A phenylalanine sits in a loop beside helices that mix oily side chains with charged ones. It marks the site on our target, a polymerase beta nucleotidyltransferase domain-containing protein from Desulfurobacteriaceae.

Target sequence: MPLDLSIDREKEERFLEELRRIVLDLLNGKDCKVFLFGSRARGDYRRSSDADIAVEGLSEEEFKRFKRSLDELVEESFIPFTVDVVDLSRASDSLKEVVLKEGIEWK

Starting nanobody: QVQLQESGGGLVQAGGSLRLSCAASGRGVTILEAAWFRQTPGKEREFVAAIFFYIDFTLYADSVKGRLTISRGNAKNTVSLQMNVLKPDDTAVYYCAALLLSDGEYGLYWGQGTQVTVSS

Predicted complex (target, then binder):
Amino acid sequence: MPLDLSIDREKEERFLEELRRIVLDLLNGKDCKVFLFGSRARGDYRRSSDADIAVEGLSEEEFKRFKRSLDELVEESFIPFTVDVVDLSRASDSLKEVVLKEGIEWK
Amino acid sequence: QVQLQESGGGLVQAGGSLRLSCAASGRGVTILEAAWFRQTPGKEREFVAAIFFYIDFTLYADSVKGRLTISRGNAKNTVSLQMNVLKPDDTAVYYCAALLLSDGEYGLYWGQGTQVTVSS
């Protein structure tokens, strides 16, 4: 059952902060960097927009485990948006440039 | 070993109050998000209220705003639903659902439900 949300910048930012805390908790004790990027980092998102997360400094196995855990958790969370998680360590140069230009560091 | 248990249901006259509680148990368990749902026979489960513990934020279904309040419970790892000015239409089985962290793993858990009956 979807929550009855209209686009409300305060509510969207609160839900994004909830996501940030979940991500930091899942990566507790890991030596890595985490960035928010994309429309939510720029501030031009729509209500249905994903939250775009980039992670740098995990091994490929660590990243795969983190992505699986986060995807499952977000699907079960009451937060009304989804996430797109990318491995910045193994990303294209163009994606790295996007994150460098607009990314907001979470960790 | 991780469980949610509701309590506080019962029979109450219209206009009365009840306080439901939901307790999470398990080693090292922490509630991250919780919600109350309710269900009457023959109908789908209905969202009532949610609380997001990290950000201390609450949401309510329109049908219950101003009458029902979700909050952290007084006991560790509990969530409460204060129900005031109860109406016969509030009669339902109330379910607690919670996103829990236990031993570094997250999971969504449901209680077994507690019956609330509001008589006229």
């Amino acid at each position: 059952m979807p929550l009855d949300l209209s686009i409300d910048r305060e509510k969207e930012e609160r839900f994004l902060e909830e996501l940030r805390r979940i991500v930091l908790d899942l990566l507790n004790g890991k030596d890595c960097k985490v960035f928010l990027f994309g429309s939510r980092a720029r501030g031009d998102y729509r209500r249905s927009s994903d939250a775009d997360i980039a992670v740098e400094g995990l091994s490929e196995e660590e990243f795969k485990r983190f992505k699986r855990s986060l995807d499952e958790l977000v699907e079960e969370s009451f937060i009304p948006f989804t996430v797109d998680v990318v491995d910045l360590s193994r990303a294209s140069d163009s994606l790295k440039e996007v994150v460098l230009k607009e990314g907001i560091e979470w960790k | 070993q991780v469980q949610l248990q509701e309590s506080g249901g019962g029979l109450v006259q219209a206009g009365g109050s009840l306080r439901l509680s939901c307790a999470a148990s398990g080693r090292g368990v922490t509630i991250l998000e919780a919600a109350w749902f309710r269900q009457t026979p023959g109908k789908e489960r209905e969202f009532v209220a949610a609380i997001f513990f990290y950000i201390d934020f609450t949401l309510y279904a329109d049908s219950v705003k101003g009458r029902l309040t979700i909050s952290r419970g007084n006991a560790k790892n509990t969530v409460s639903l204060q129900m005031n000015v109860l109406k016969p239409d509030d009669t339902a089985v109330y379910y607690c659902a919670a996103l829990l962290l236990s031993d570094g793993e997250y999971g969504l858990y449901w209680g077994q439900g507690t019956q609330v009956t509001v008589s006229s």

That phenylalanine is target F78, initially surrounded by binder E33, A35, F37 and F52. Numbering runs sequentially along each chain, not by an antibody scheme. Every structure and outcome here is computed, not measured. Each mutant changes the incumbent, the best binder design so far.

## Mutant 1

Problem: In CDR2, F52 touches target F15, E18 and F78, and F57 touches target R14 and F15. What do F52M and F57H do?

Solution: The mutant ranks worse. M52 keeps the same partners, but H57 only grazes the target, suggesting poorer aromatic packing around target F15.

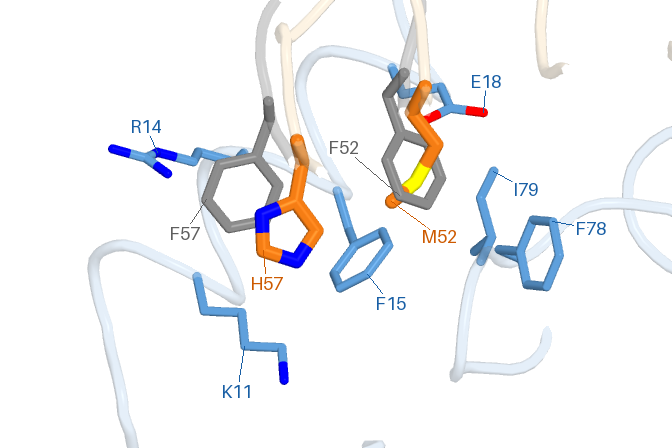
F52M and F57H near target R14, F15 and F78, with old side chains gray, new ones orange and target residues blue. These views use one predicted model apiece and draw its polar contacts as dashes; the text counts only contacts that most of the models share.

## Mutant 2

Problem: Binder I55 lies against target R14, E17 and E18. What if I55L accompanies F52D, at the contact with target F15 and F78?

Solution: A large loss is predicted, with no reliable binding geometry. Aspartate probably suits neither those rings nor the acidic target E18.

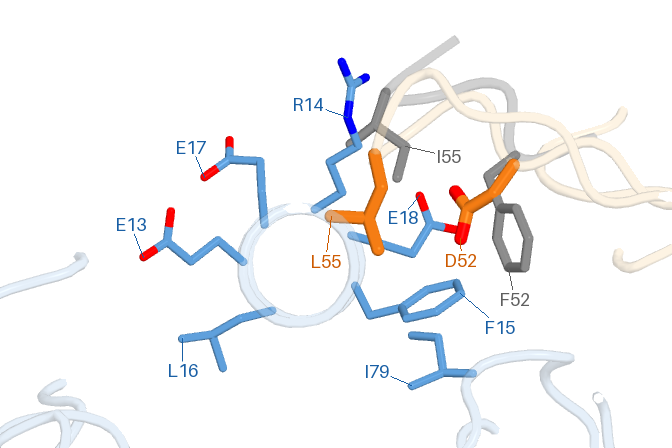
I55L and F52D, overlaid on the earlier pose, near target R14, F15 and E18.

## Mutant 3

Problem: In CDR3, L99 meets target L73 and S77, and L108 meets target E76. How do L99N and L108Y fare?

Solution: They rank far worse, and the binder's placement is uncertain. Added polarity at 99 or bulk at 108 could be responsible.

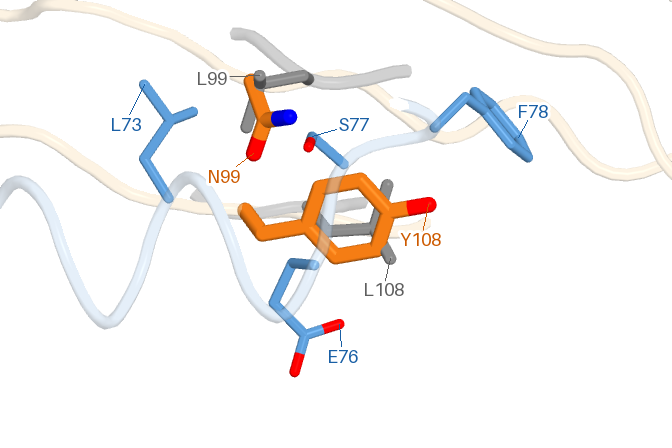
L99N and L108Y beside target L73, E76, S77 and F78.

## Mutant 4

Problem: Binder F52 and F57 share target F15. What follows from F52R with F57M?

Solution: The predicted effect is strongly negative. No convincing complex emerges, perhaps because both rings are gone and a charge enters a largely oily patch.

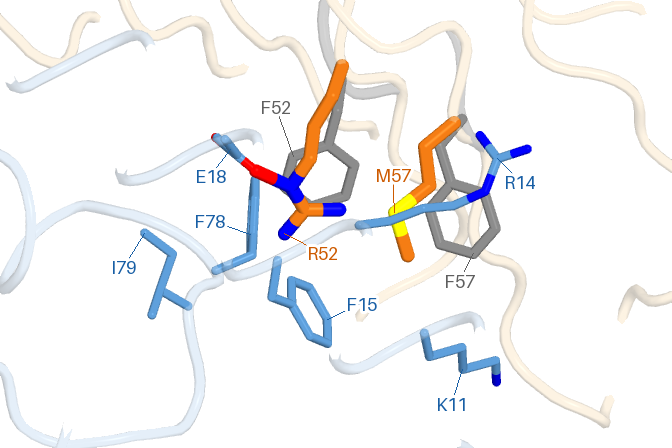
F52R and F57M near target R14, F15, E18 and F78.

## Mutant 5

Problem: F57Y adds a hydroxyl beside target R14 and F15, while L99M puts a more flexible chain against target L73 and S77. What do you expect?

Solution: The pair is predicted to impair binding severely. Without a dependable pose, contacts cannot explain why such modest changes cost so much.

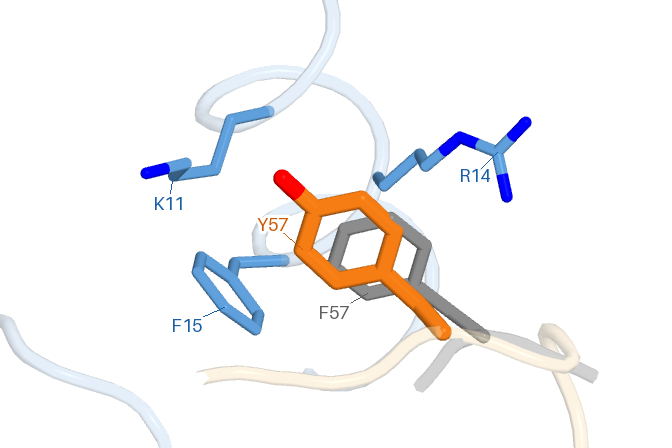
F57Y beside target K11, R14 and F15.

## Mutant 6

Problem: F52H alters the ring touching target F15, E18 and F78, and G107W enlarges a CDR3 residue with no stable target contact. Which way does this go?

Solution: It ranks far worse, with the docking unresolved. Histidine may be too polar, or tryptophan may distort the loop.

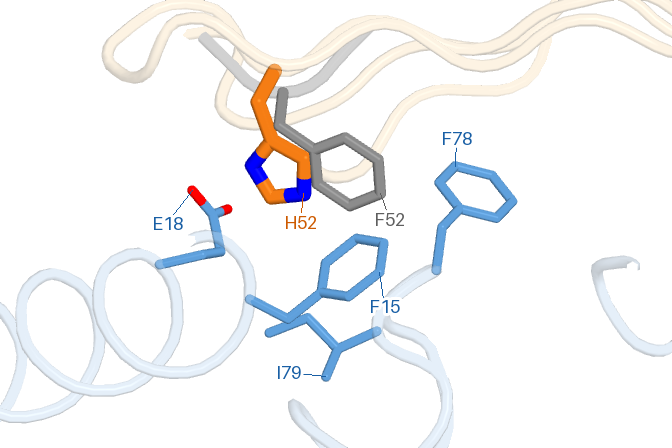
F52H, overlaid on the earlier pose, near target F15, E18 and F78.

## Mutant 7

Problem: L59 in CDR2 rests on target K11 and F15. What does shortening it with L59V do?

Solution: It brings a predicted gain and becomes the incumbent. V59 still touches target F15, and binder F52 now reaches target I79, so the smaller side chain may let its neighbors settle closer.

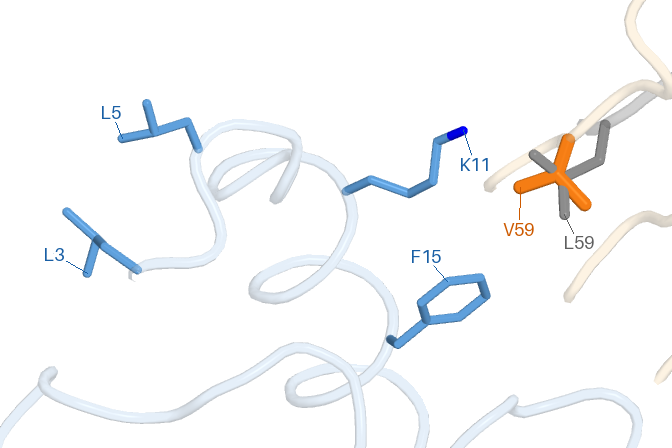
L59V among target L3, L5, K11 and F15.

## Mutant 8

Problem: What does L99N do alone, at the contact with target L73 and S77?

Solution: It is predicted to destabilize the complex. N99 hydrogen-bonds to the backbone of target E76, which apparently fails to repay the lost leucine packing.

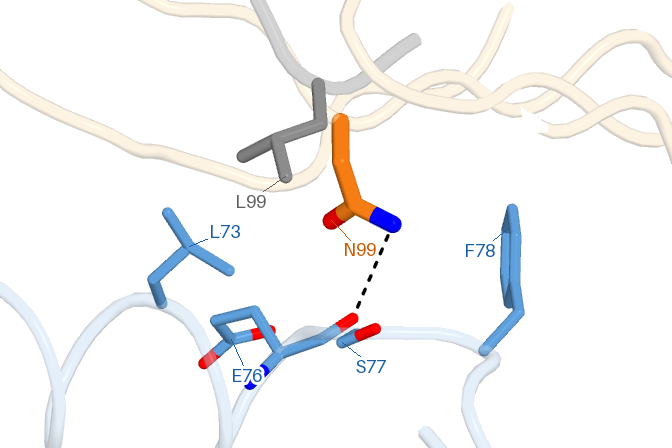
L99N beside target L73, E76 and S77.

## Mutant 9

Problem: A34 in CDR1 only brushes target F78, as F53 in CDR2 does target E18. Do A34M and F53N matter?

Solution: The predicted loss is large. Neither new residue holds a target contact, and binder Y54 loses its hydrogen bond and packing with target D25. The damage may be indirect, through loop shape.

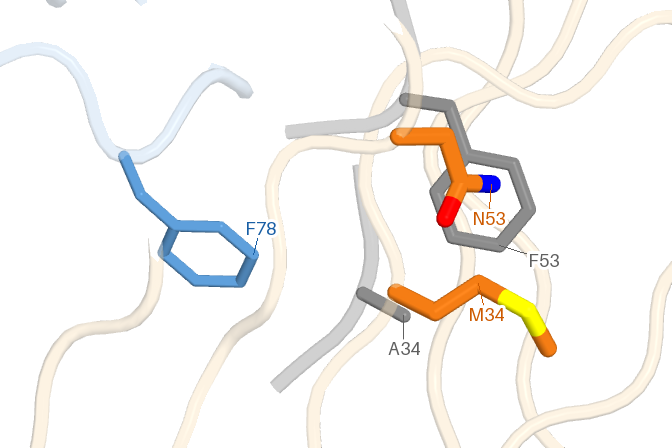
A34M and F53N with target F78.

## Mutant 10

Problem: E33 in CDR1 hydrogen-bonds to target S77 and the F78 backbone, close to target E18. Y106 in CDR3 leans on target L26 and L73. How do E33Q and Y106F fare?

Solution: They are predicted to improve binding, and both are kept. Those bonds and packing contacts survive. Q33 plausibly relieves repulsion from target E18, though F106 may also better suit the leucines.

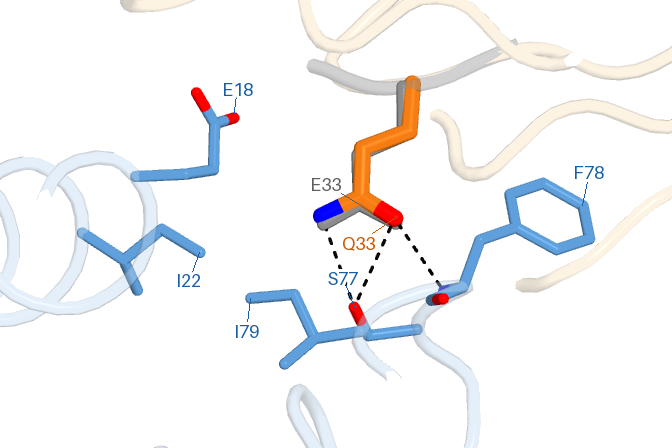
E33Q near target E18, S77 and F78.

## Mutant 11

Problem: Binder F52 contacts target F15, E18, F78 and I79; Y54 hydrogen-bonds to target E18 and D25; L108 touches target E76 and F78. What comes of F52D, Y54W and L108N?

Solution: The mutant ranks far worse and cannot be placed reliably. Making two hydrophobic contacts with target F78 polar is a likely cause.

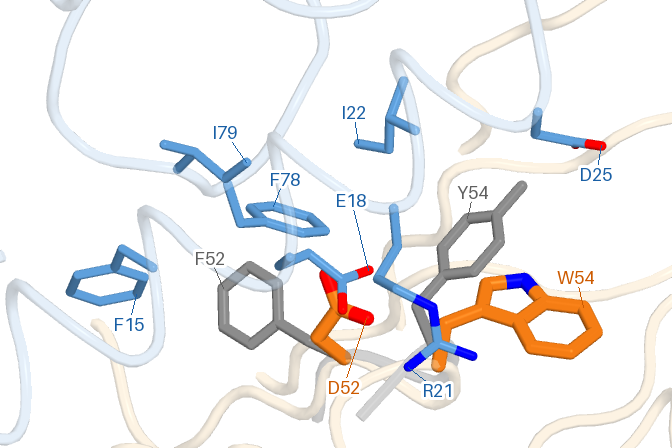
Y54W and F52D, overlaid on the earlier pose, near target F15, E18, D25 and F78.

## Mutant 12

Problem: Binder F53 skims target E18, Y54 spans target E18, R21, I22 and D25, and F57 covers target K11, R14 and F15. What about F53P, Y54S and F57W?

Solution: The predicted effect is positive, and all three enter the incumbent. P53 makes no lasting target contact, while W57 retains the old partners. Binder S54 and Q33 hydrogen-bond to target E18, Q33 giving up its bond to target S77. A stiffer loop, a compact hydrogen-bond donor and a broader ring could each contribute.

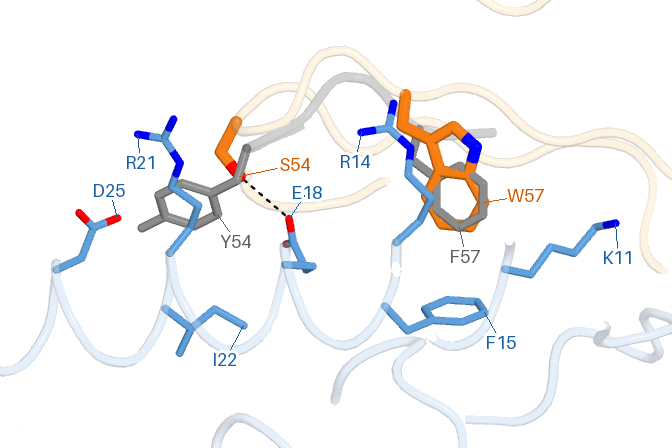
Y54S and F57W along target K11, R14, F15, E18 and R21.

## Mutant 13

Problem: Binder V59 now touches target L5 and K11, and A97 in CDR3 scarcely reaches target F78. What happens with V59Y and A97F?

Solution: This is a predicted loss. Y59 meets target K11 and F15, and F97 meets target F78, but binder F37 and L108 lose target M1. The added bulk may displace existing contacts.

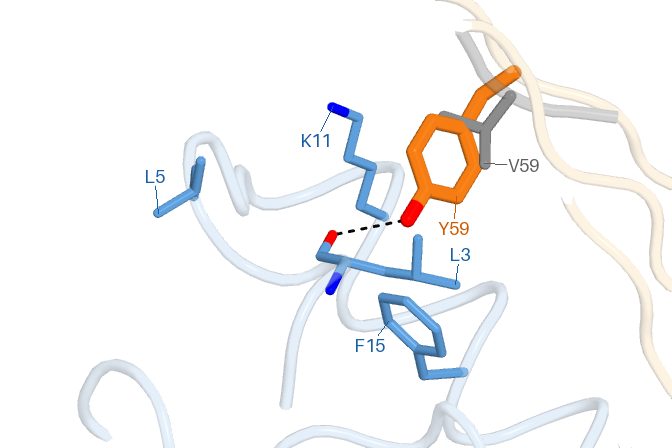
V59Y among target L3, L5, K11 and F15.

## Mutant 14

Problem: Binder F52 sits against target F15, E18 and F78, while D56 and G107 lightly touch target R14 and E76, respectively. How do F52Y, D56P and G107A rank?

Solution: Far worse, with no trustworthy arrangement of the partners. The hydroxyl may not fit, or the other changes may strain their loops.

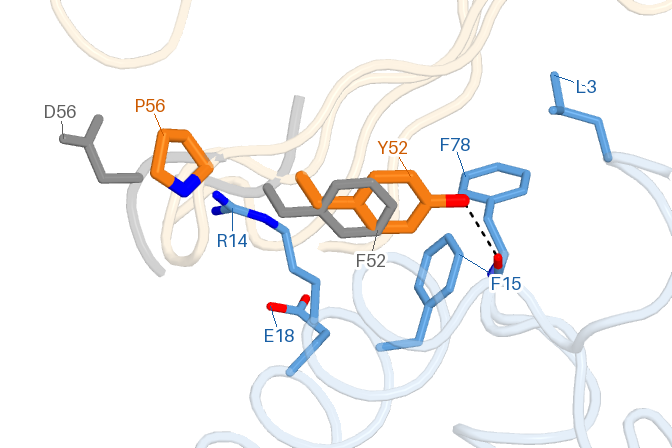
F52Y and D56P near target R14, F15, E18 and F78.

## Mutant 15

Problem: Binder I55 lies along target E17, E18 and R21, and F52 bridges target F15 and F78. What do the smaller hydrophobic residues of F52L and I55V bring?

Solution: They are predicted to destabilize the complex greatly, leaving its geometry in doubt. Shape probably matters here as well as hydrophobicity.

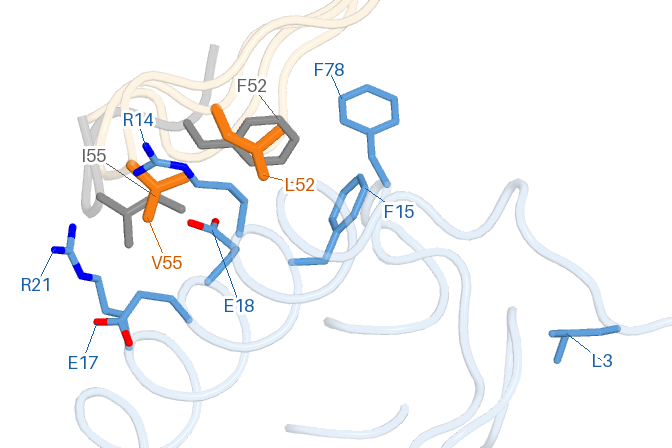
I55V and F52L near target F15, E17, E18, R21 and F78.

## Mutant 16

Problem: Binder S54 hydrogen-bonds to target E18, and W57 covers target K11, R14 and F15. What if S54Y and W57F restore the original residues while P53 stays?

Solution: The reversal ranks worse. F57 keeps the same partners, but Y54 touches target R21 without bonding to E18. This suggests that S54, W57 or both contribute beyond any effect of P53.

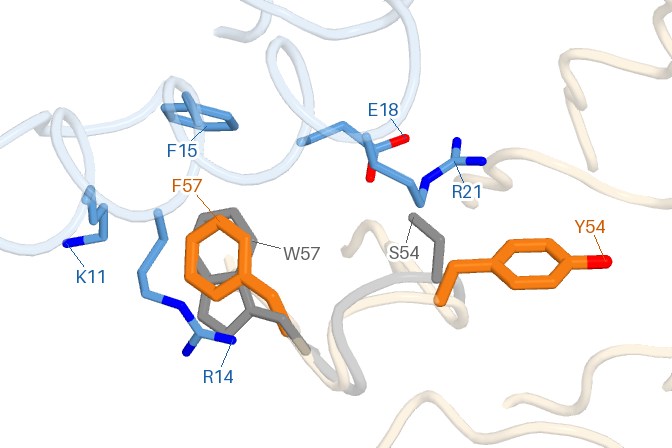
W57F and S54Y along target K11, R14, F15, E18 and R21.

## What this target wants

The best design is mutant 12, carrying E33Q, F53P, Y54S, F57W, L59V and Y106F. It ranks far better than the start, with a confidently predicted interface.

Final sequence: QVQLQESGGGLVQAGGSLRLSCAASGRGVTILQAAWFRQTPGKEREFVAAIFPSIDWTVYADSVKGRLTISRGNAKNTVSLQMNVLKPDDTAVYYCAALLLSDGEFGLYWGQGTQVTVSS

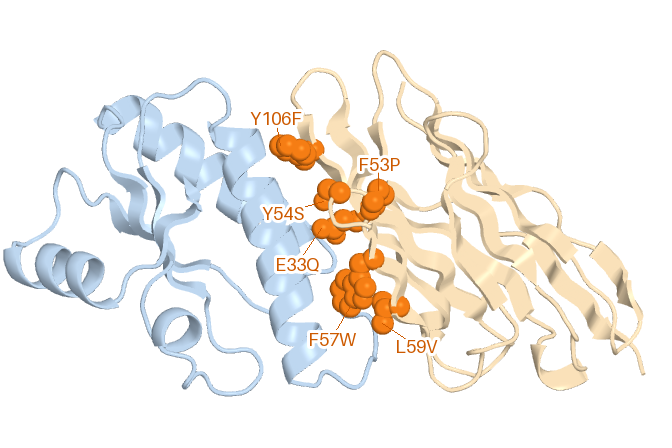
The final complex, with the target pale blue, the binder pale orange and side chains that differ from the start as orange spheres.

The predictions favor hydrophobic cover for target F15 and F78, with phenylalanine at binder position 52 bridging them. Every replacement there ranks worse, although none is tested alone. They also favor leucine at 99 against target L73 and a compact valine at 59.

On evidence from combined changes, they favor tryptophan at 57 over target K11, R14 and F15, proline at 53, and nonpolar side chains at 106 and 108. Facing target E18, they prefer neutral hydrogen-bonding residues: glutamine at 33 and serine at 54.

They argue against charged or polar residues at binder positions 52 and 99 and, more tentatively, against added bulk at 34, 59, 97 and 107.